# Side-chain substitutions in a minibinder for ZapC

The target is the cell division protein ZapC from Shewanella woodyi.

Target sequence: MVEIMLLMPKKDWQWRYSDTYGVLSVSLGSEMEFLTPYKSKSLIPDALSELEFSVEHAKFYIDFIELLSKSLTISDAMKVQLALNGTAAHFLLKPQMPKSWFFDTSSMCVYSELGKVFQLKCRGAIAQVLVVETSIQASLVMLLSNELPLNDNKSLMQFECIKVMHDRLHPLKVSRAIAAA

Starting minibinder sequence: MIIGRRLTPEMKAKLRKGKAEILKNPDKYSDPSKALYFTLSNGETLKLYYKDGRIKISSDDDKPSFVLKPD

Predicted structure:
């Protein structure tokens, strides 16, 4: 029996830029909205106005939910949040160049795939990251941990995204990850 | 786990009632420790509070991302 209880895209879903919070949001119908952490300087210009939550965005969201269920043991609430943030990151963030110089190289080869979880290591700190977009040699990854300090003046905060070459991704020792709470 | 699921008619009715109460008394419900609680027929709880100009719905983490729309 499949319980279809998770929040699923509807025709009245819409991307909006919230001037009050200074972030991209999703209108989820008449009662509720979701706030992403993504700020205007990181977003494509179309995301700074009202934008349709398209069929393509909806398909990605639904597929990503299924991938998250395979790679993470997390609550339904966190799964929806990761899928909404993941959809925003996949479609609406400005293209990035890889910023691999912050991170330790991995001695192990990985196969990066959408929805997989890896570790990044920087200056003795370790963080879990979720793949939201991948290419042949690099992936855009979303931080699952609360924070990853990059240097004295800069940190990657939870759900923020960074592009890295695949040789900076470290495999997990377990088959499924638990999201940092 | 109520947040992350489809809103049932019962949940929508309780959210609307909670919105009206919080907007009448925003300072009374000003953080998660002062949240307005509703118990659903299945025993689960909705927790609402007012911060930063929005009614927030408590989630599993300490950075709630779901908010109720204003009137």
């Amino acid at each position: 029996m499949v319980e279809i209880m998770l929040l699923m895209p509807k025709k009245d879903w819409q991307w909006r830029y919230s001037d009050t919070y200074g972030v991209l949001s999703v209108s989820l119908g008449s009662e509720m909205e979701f706030l992403t952490p993504y700020k205007s300087k990181s977003l494509i210009p179309d995301a700074l106005s009202e934008l349709e939550f398209s069929v393509e965005h909806a398909k990605f969201y639904i597929d990503f939910i299924e991938l998250l269920s395979k790679s993470l043991t997390i609550s339904d609430a966190m799964k929806v949040q990761l899928a909404l943030n993941g959809t925003a990151a996949h479609f609406l963030l400005k293209p990035q160049m890889p910023k691999s110089w912050f991170f330790d190289t991995s001695s192990m080869c990985v196969y990066s795939e959408l929805g997989k979880v890896f570790q990044l290591k920087c200056r003795g700190a370790i963080a879990q990251v979720l793949v939201v977009e991948t290419s042949i040699q690099a992936s855009l990854v979303m931080l699952l941990s609360n924070e990853l300090p990059l240097n004295d003046n800069k940190s990657l905060m939870q759900f923020e995204c960074i592009k890295v070459m695949h040789d900076r991704l470290h495999p997990l020792k377990v088959s499924r990850a638990i999201a940092a709470a | 786990m109520i947040i992350g699921r489809r809103l049932t008619p019962e949940m929508k009715a309780k959210l609307r009632k909670g919105k009206a109460e919080i907007l009448k008394n925003p300072d009374k419900y000003s953080d998660p420790s002062k949240a307005l609680y509703f118990t659903l027929s299945n025993g689960e709880t909705l927790k609402l509070y007012y911060k930063d100009g929005r009614i927030k719905i408590s989630s599993d983490d300490d950075k709630p991302s779901f908010v109720l729309k204003p009137d």

All structures described here are computed models, and every effect on binding is an estimate from them that has not been tested by experiment.

## Round 1: Positions 4 and 69

A variant with G to W at position 4 and K to R at position 69 is built from the parent sequence, meaning the best design so far, here the starting one. Toward ZapC, it is predicted to be the weaker binder.

Both positions lie in binder loops. G4 makes a backbone hydrogen bond with target L7, while K69 lies against target S27, E31 and M32 and hydrogen-bonds to S27 and the backbones of G29 and E31. The variant cannot be placed reliably on the target. Either larger side chain could be responsible, and neither is kept.

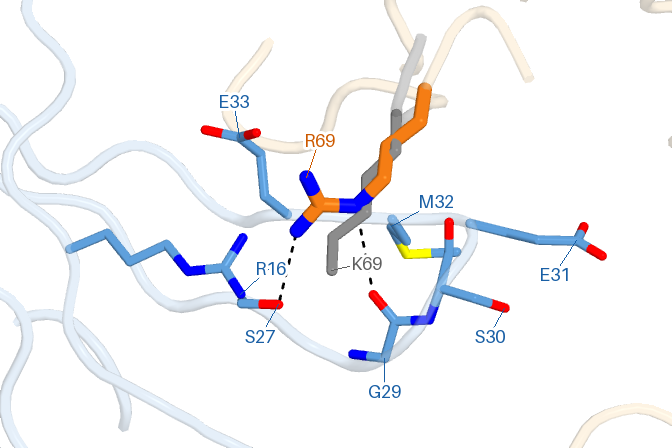
K to R at binder position 69, with the old side chain in gray, the new one in orange and target residues, including S27, G29, E31 and M32, in blue. Each close-up shows one of several predicted models, with close polar atoms joined by dashes; some don't hold up in repeat predictions, and the text doesn't count them.

## Round 2: Positions 6 and 66

Combining R to K at position 6 with F to Q at position 66 is predicted to weaken binding.

Binder R6, in a loop, bonds to target M5 through its backbone. Binder F66, on strand 4, nestles among target L28, M32, F34, V80, Q81 and L84. The variant has no dependable bound model. Polar glutamine in this largely nonpolar pocket is the likelier cause, although the pairing leaves that unproven. The parent sequence stands.

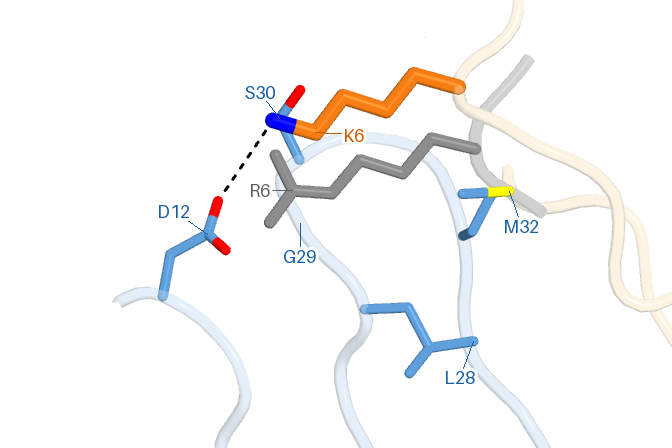
R to K at binder position 6, with the old binder overlaid on the new pose, beside target D12, L28, G29, S30 and M32.

## Round 3: Position 4

G to Y at position 4 yields a binder expected to grip ZapC less firmly than the parent sequence.

The variant's placement is too uncertain to show what becomes of the backbone bond to target L7. Glycine takes up little room and permits unusual backbone angles, and this loop may need either property. G4 stays.

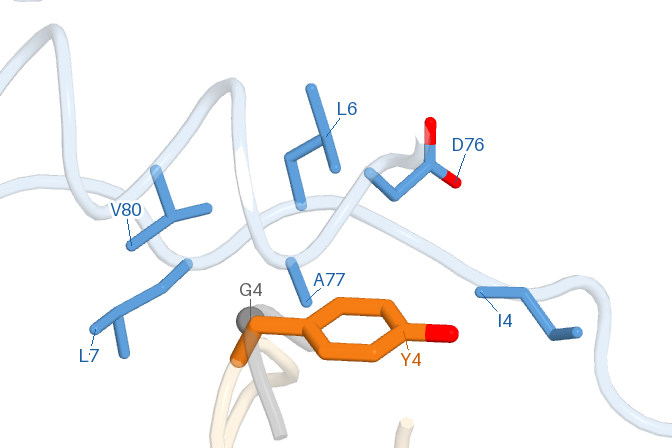
G to Y at binder position 4, near target I4, L6, L7, D76, A77 and V80.

## Round 4: Position 66

The variant with F to W at position 66 is made from the parent sequence and is computed to be the weaker binder.

Phenylalanine fits between target strand residues M32 and F34 and helix residues V80 and L84, whereas tryptophan gives no trustworthy complex. Both are aromatic, so the pocket appears to select for size and shape as well. F66 is retained.

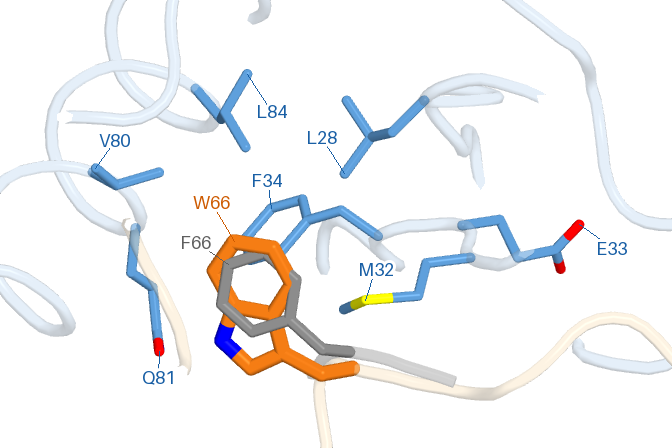
F to W at binder position 66, among target L28, M32, F34, V80, Q81 and L84.

## Round 5: Positions 4 and 16

Together, G to V at position 4 and R to N at position 16 weaken predicted binding.

Binder R16, on helix 1, forms a salt bridge with target E31 that neutral asparagine cannot reproduce. Valine adds a branched side chain where G4 pairs with target L7. With no convincing bound arrangement, the two effects cannot be separated, and both substitutions are dropped.

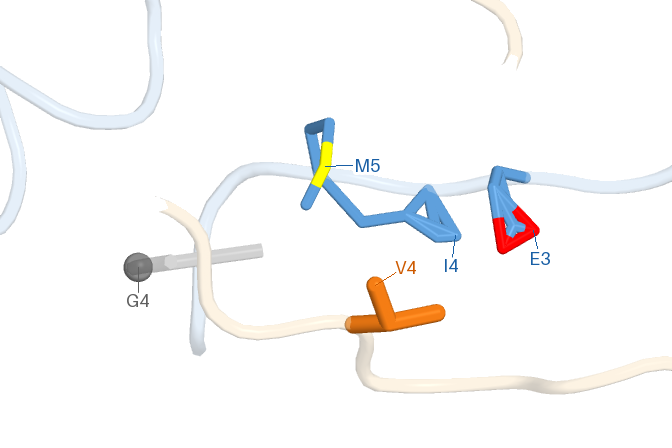
G to V at binder position 4, with the old binder overlaid on the new pose, beside target E3, I4 and M5.

## Round 6: Position 65

S to N at position 65 gives a binder predicted to hold ZapC about as firmly as the parent sequence does.

Like serine, asparagine in this loop rests on target F34, pairs with the backbone of L35 and hydrogen-bonds to Q81, so one small polar residue seems to stand in for another. Elsewhere, binder I3 gains contact with target A77 and binder R5 with target I4, while F66 loses target L84. The parent sequence is unchanged.

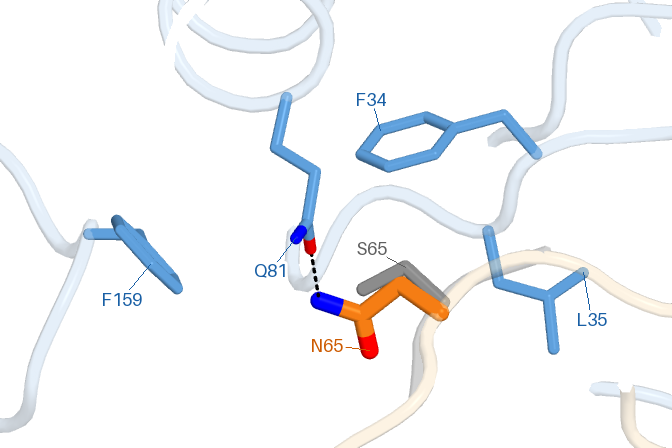
S to N at binder position 65, with target F34, L35, Q81 and F159.

## Round 7: Position 69

Built from the parent sequence, the variant with K to L at position 69 is expected to be the weaker binder.

Binder K69 sits near the like charge of target R16, so a neutral residue might seem helpful. Leucine, however, has no side-chain donor for target S27 or the backbone of G29, and the variant finds no well-defined position. Lysine's hydrogen bonds probably outweigh the repulsion, and it stays.

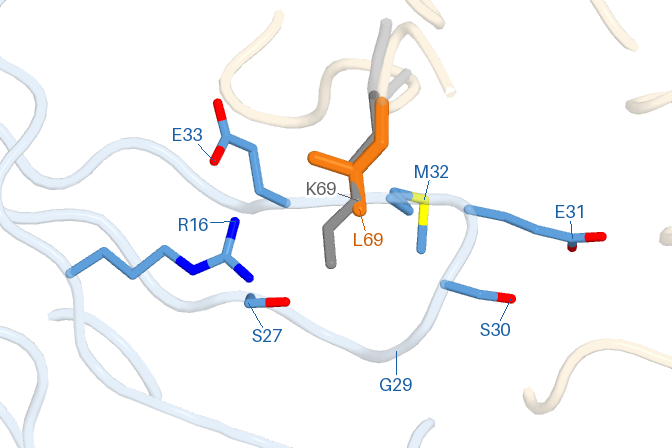
K to L at binder position 69, near target R16, S27, G29, E31 and M32.

## Round 8: Positions 54 and 65

R to L at position 54, together with S to N at position 65, is predicted to improve binding.

On binder strand 3, leucine lies against target Y21 as arginine did. N65 preserves serine's contacts with target F34, L35 and Q81, while binder R5 loses its salt bridge to target D76. Since N65 alone makes little difference in round 6, the gain probably comes from L54 or the combination. The contacts do not explain it, though a nonpolar side chain may suit the tyrosine ring better. Both substitutions enter the parent sequence.

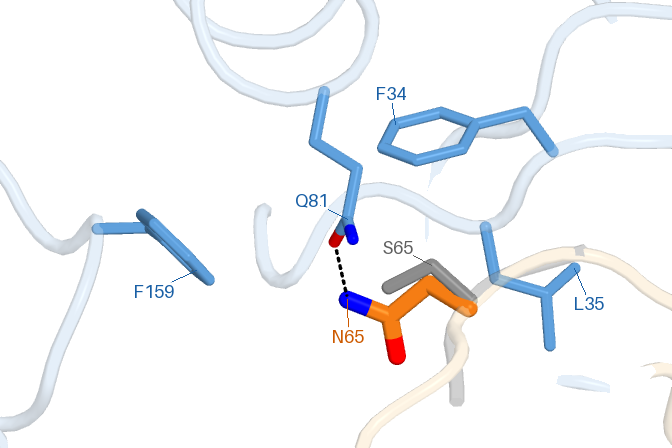
S to N at binder position 65, beside target F34, L35, Q81 and F159.

## Round 9: Position 63

K to P at position 63 yields a binder whose modelled grip is about as firm as that of the parent sequence.

Lysine in this loop only grazes target Q81 and N146. Proline settles against Q81 and A181, and the salt bridge from binder R5 to target D76 returns. These added contacts bring no clear advantage, and K63 remains.

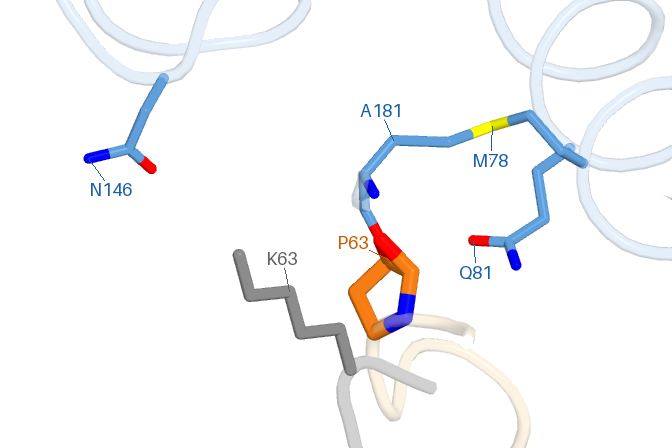
K to P at binder position 63, with target M78, Q81, N146 and A181.

## Round 10: Positions 6, 30 and 62

This variant adds R to D at position 6, S to I at position 30 and D to V at position 62 to the parent sequence. Toward ZapC, it is predicted to be neither stronger nor weaker.

All three lie in binder loops. D6 forms a salt bridge with target K10, where R6 had a backbone bond to target M5. V62 meets target A77 and M78, where aspartate had no stable contact in this comparison. Neither residue at position 30 engages ZapC consistently. The new contacts look chemically suitable, so a cost elsewhere may offset them. None of the three is carried forward from this round.

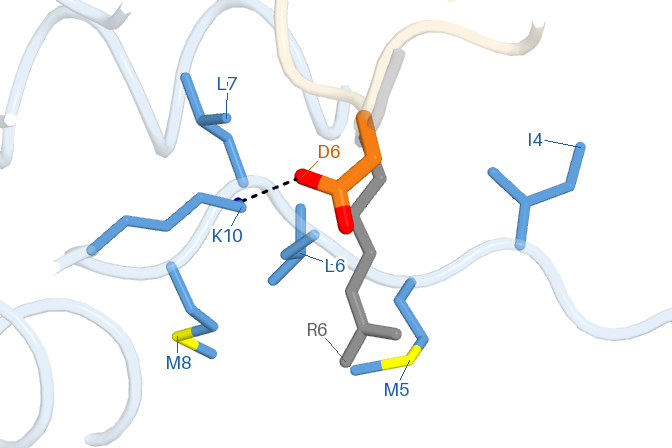
R to D at binder position 6, near target M5, L7, M8 and K10.

## Round 11: Position 3

I to A at position 3 has essentially no effect on predicted binding.

Isoleucine in this loop leans on target A77, which the shorter alanine scarcely reaches. Meanwhile, binder I2 gains contact with target I4, and binder R5 forms a salt bridge with target D76. The A77 contact appears either minor or compensated by these neighbors. I3 is kept.

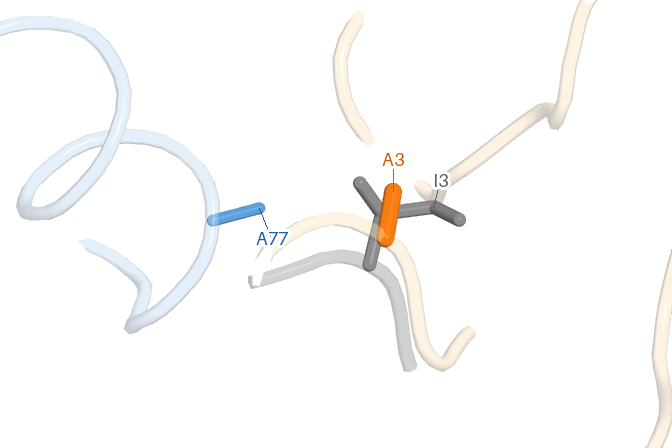
I to A at binder position 3, beside target A77.

## Round 12: Positions 67 and 69

V to K at position 67 and K to I at position 69 yield a binder expected to grip ZapC far less firmly than the parent sequence.

Binder V67, on strand 4, pairs with the backbone of target E33 and rests against E33 and L35. Lysine replaces this compact, strand-favoring residue with a flexible charged one, while isoleucine removes the amino group at position 69. No credible complex emerges. Both substitutions may contribute, and both are discarded.

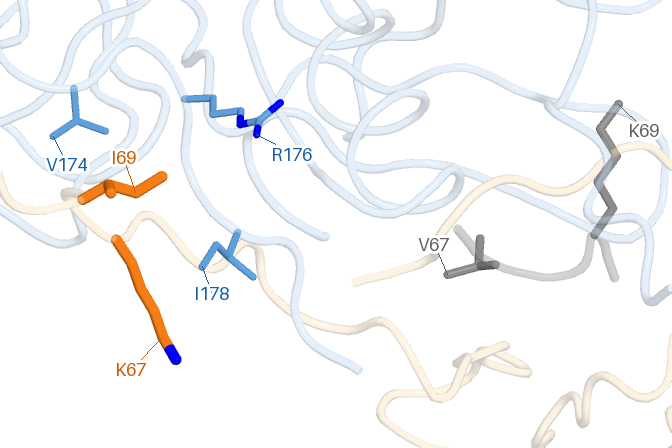
V to K at binder position 67 and K to I at position 69, with the old binder overlaid on the new pose, beside target V174, R176 and I178.

## Round 13: Positions 66 and 69

A variant with F to N at position 66 and K to N at position 69 is derived from the parent sequence. It is predicted to be much the weaker binder.

Asparagine is probably too small and polar to replace F66 against target L28, M32, F34 and V80, and too short to reach target S27 and G29 as K69 does. The variant's location on ZapC is unresolved, and the loss cannot be assigned to either site. The parent sequence stands.

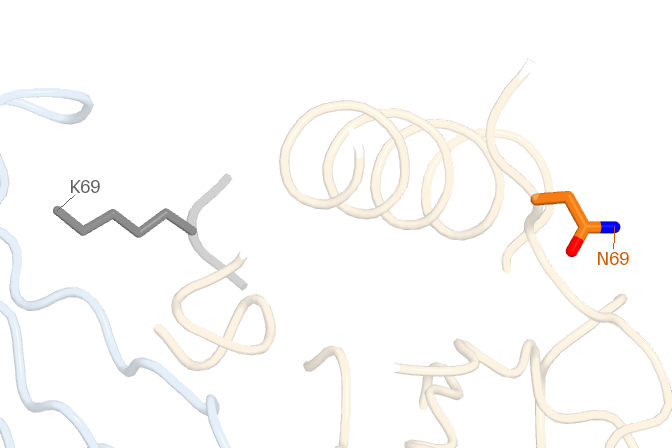
K to N at binder position 69, with the old binder overlaid on the new pose and no target residue drawn.

## Round 14: Position 6

R to D at position 6 is predicted to improve binding.

Arginine's contact is a backbone bond to target M5, which makes no use of its charge. Aspartate forms a salt bridge with target K10, and this charge pairing plausibly explains the gain. The result suggests that I30, V62 or both mask the benefit in round 10. D6 joins the parent sequence.

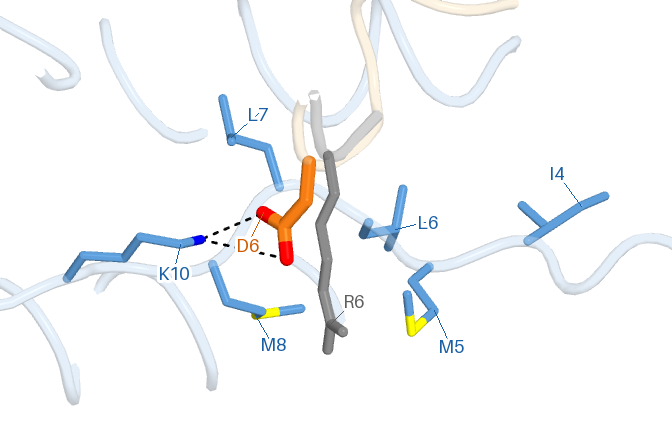
R to D at binder position 6, with target M5, L7, M8 and K10.

## Round 15: Positions 27, 37 and 62

D to E at position 27, Y to E at position 37 and D to V at position 62 produce a binder computed to hold ZapC far more firmly than the parent sequence.

In this parent, binder D62 touches only target M78. Valine spreads across A77, M78 and Q81, and neighboring binder K63 gains a hydrogen bond to target Q158. A nonpolar side chain plausibly suits this helical surface better than a carboxylate.

Binder positions 27, in a loop, and 37, on strand 1, make no lasting target contact before or after, but could act through the binder's fold or charge. Valine is not tested alone and also appears in the neutral round 10, so credit belongs to the set. All three are carried forward.

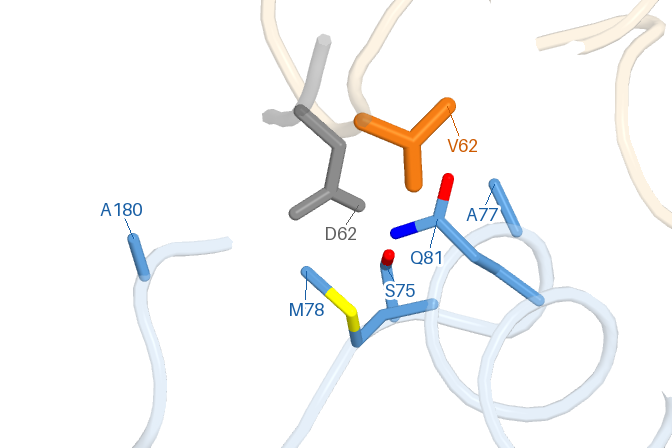
D to V at binder position 62, near target S75, A77, M78 and Q81.

## Round 16: Position 66

The variant with F to H at position 66 is built from the updated parent sequence. Toward ZapC, it is predicted to be the weaker binder.

Histidine keeps contact with target M32 and F34 but loses L28, V80 and L84. Its smaller, more polar ring seems unable to span the pocket. New contacts elsewhere, including binder L15 against target M32, do not make up the difference, and F66 stays.

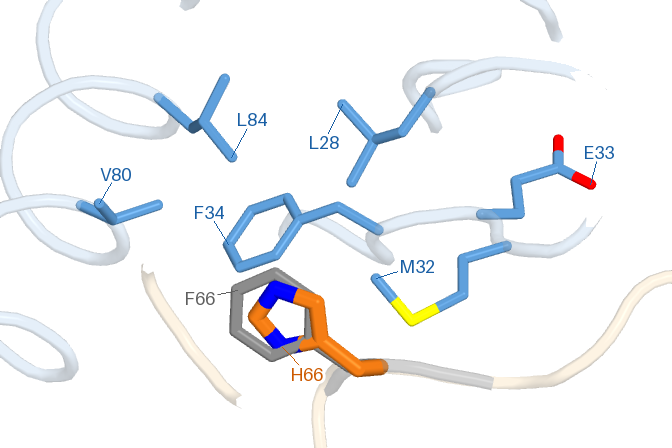
F to H at binder position 66, among target L28, M32, F34, V80 and L84.

## Round 17: Positions 63 and 66

Pairing K to T at position 63 with F to V at position 66 greatly weakens predicted binding.

Threonine gives up lysine's hydrogen bond to target Q158 and merely brushes Q81. Valine retains only target M32 from the phenylalanine pocket. Binder K12, I57 and V62 also lose contact with target E31, M32 and A77, respectively. An underfilled pocket would fit the other results at position 66, although T63 may share responsibility. Neither substitution is kept.

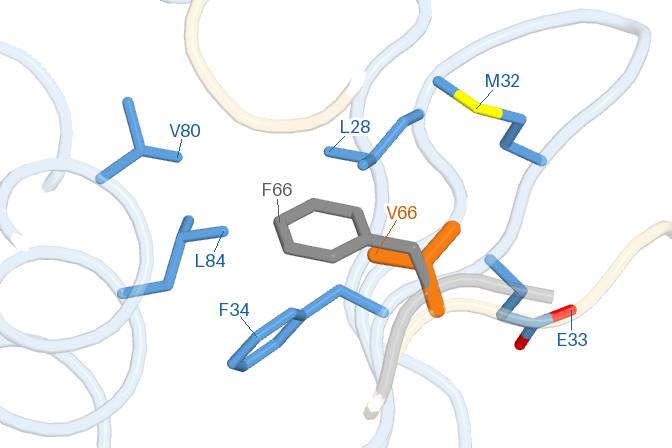
F to V at binder position 66, with target L28, M32, F34, V80 and L84.

## The resulting design

The best design overall is that of round 15, which differs from the start by carrying D6, E27, E37, L54, V62 and N65. It is predicted to bind far better than the starting sequence, with moderate confidence in its modelled interface.

Final sequence: MIIGRDLTPEMKAKLRKGKAEILKNPEKYSDPSKALEFTLSNGETLKLYYKDGLIKISSDDVKPNFVLKPD

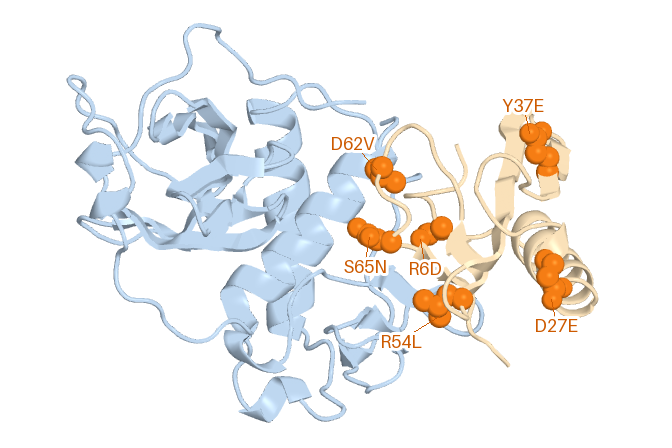
The whole final complex, with ZapC in pale blue, the binder in pale orange and the side chains that differ from the start as orange spheres.

## What ZapC wants from a binder

The predictions favor a segment whose backbone pairs with target L35, E33 and E31 through binder positions 65, 67 and 69. Within it, phenylalanine at 66 spans the pocket of target L28, M32, F34, V80 and L84, and lysine at 69 supplies hydrogen bonds around target S27 and G29. Serine or asparagine serves at 65. Valine at 67 is worth preserving, although it is never varied alone.

Around this core, the models favor glycine at binder position 4, aspartate at 6 facing target K10, and probably leucine at 54 against target Y21. Valine at 62, against target A77 and M78, is favored in the company of glutamates at binder positions 27 and 37. The best design also retains the salt bridge from binder R16 to target E31, while alanine at 3 and proline at 63 are tolerated where tried.

The predictions argue against bulk at position 4, against giving up lysine at 69, and against larger, smaller or more polar replacements for phenylalanine at 66.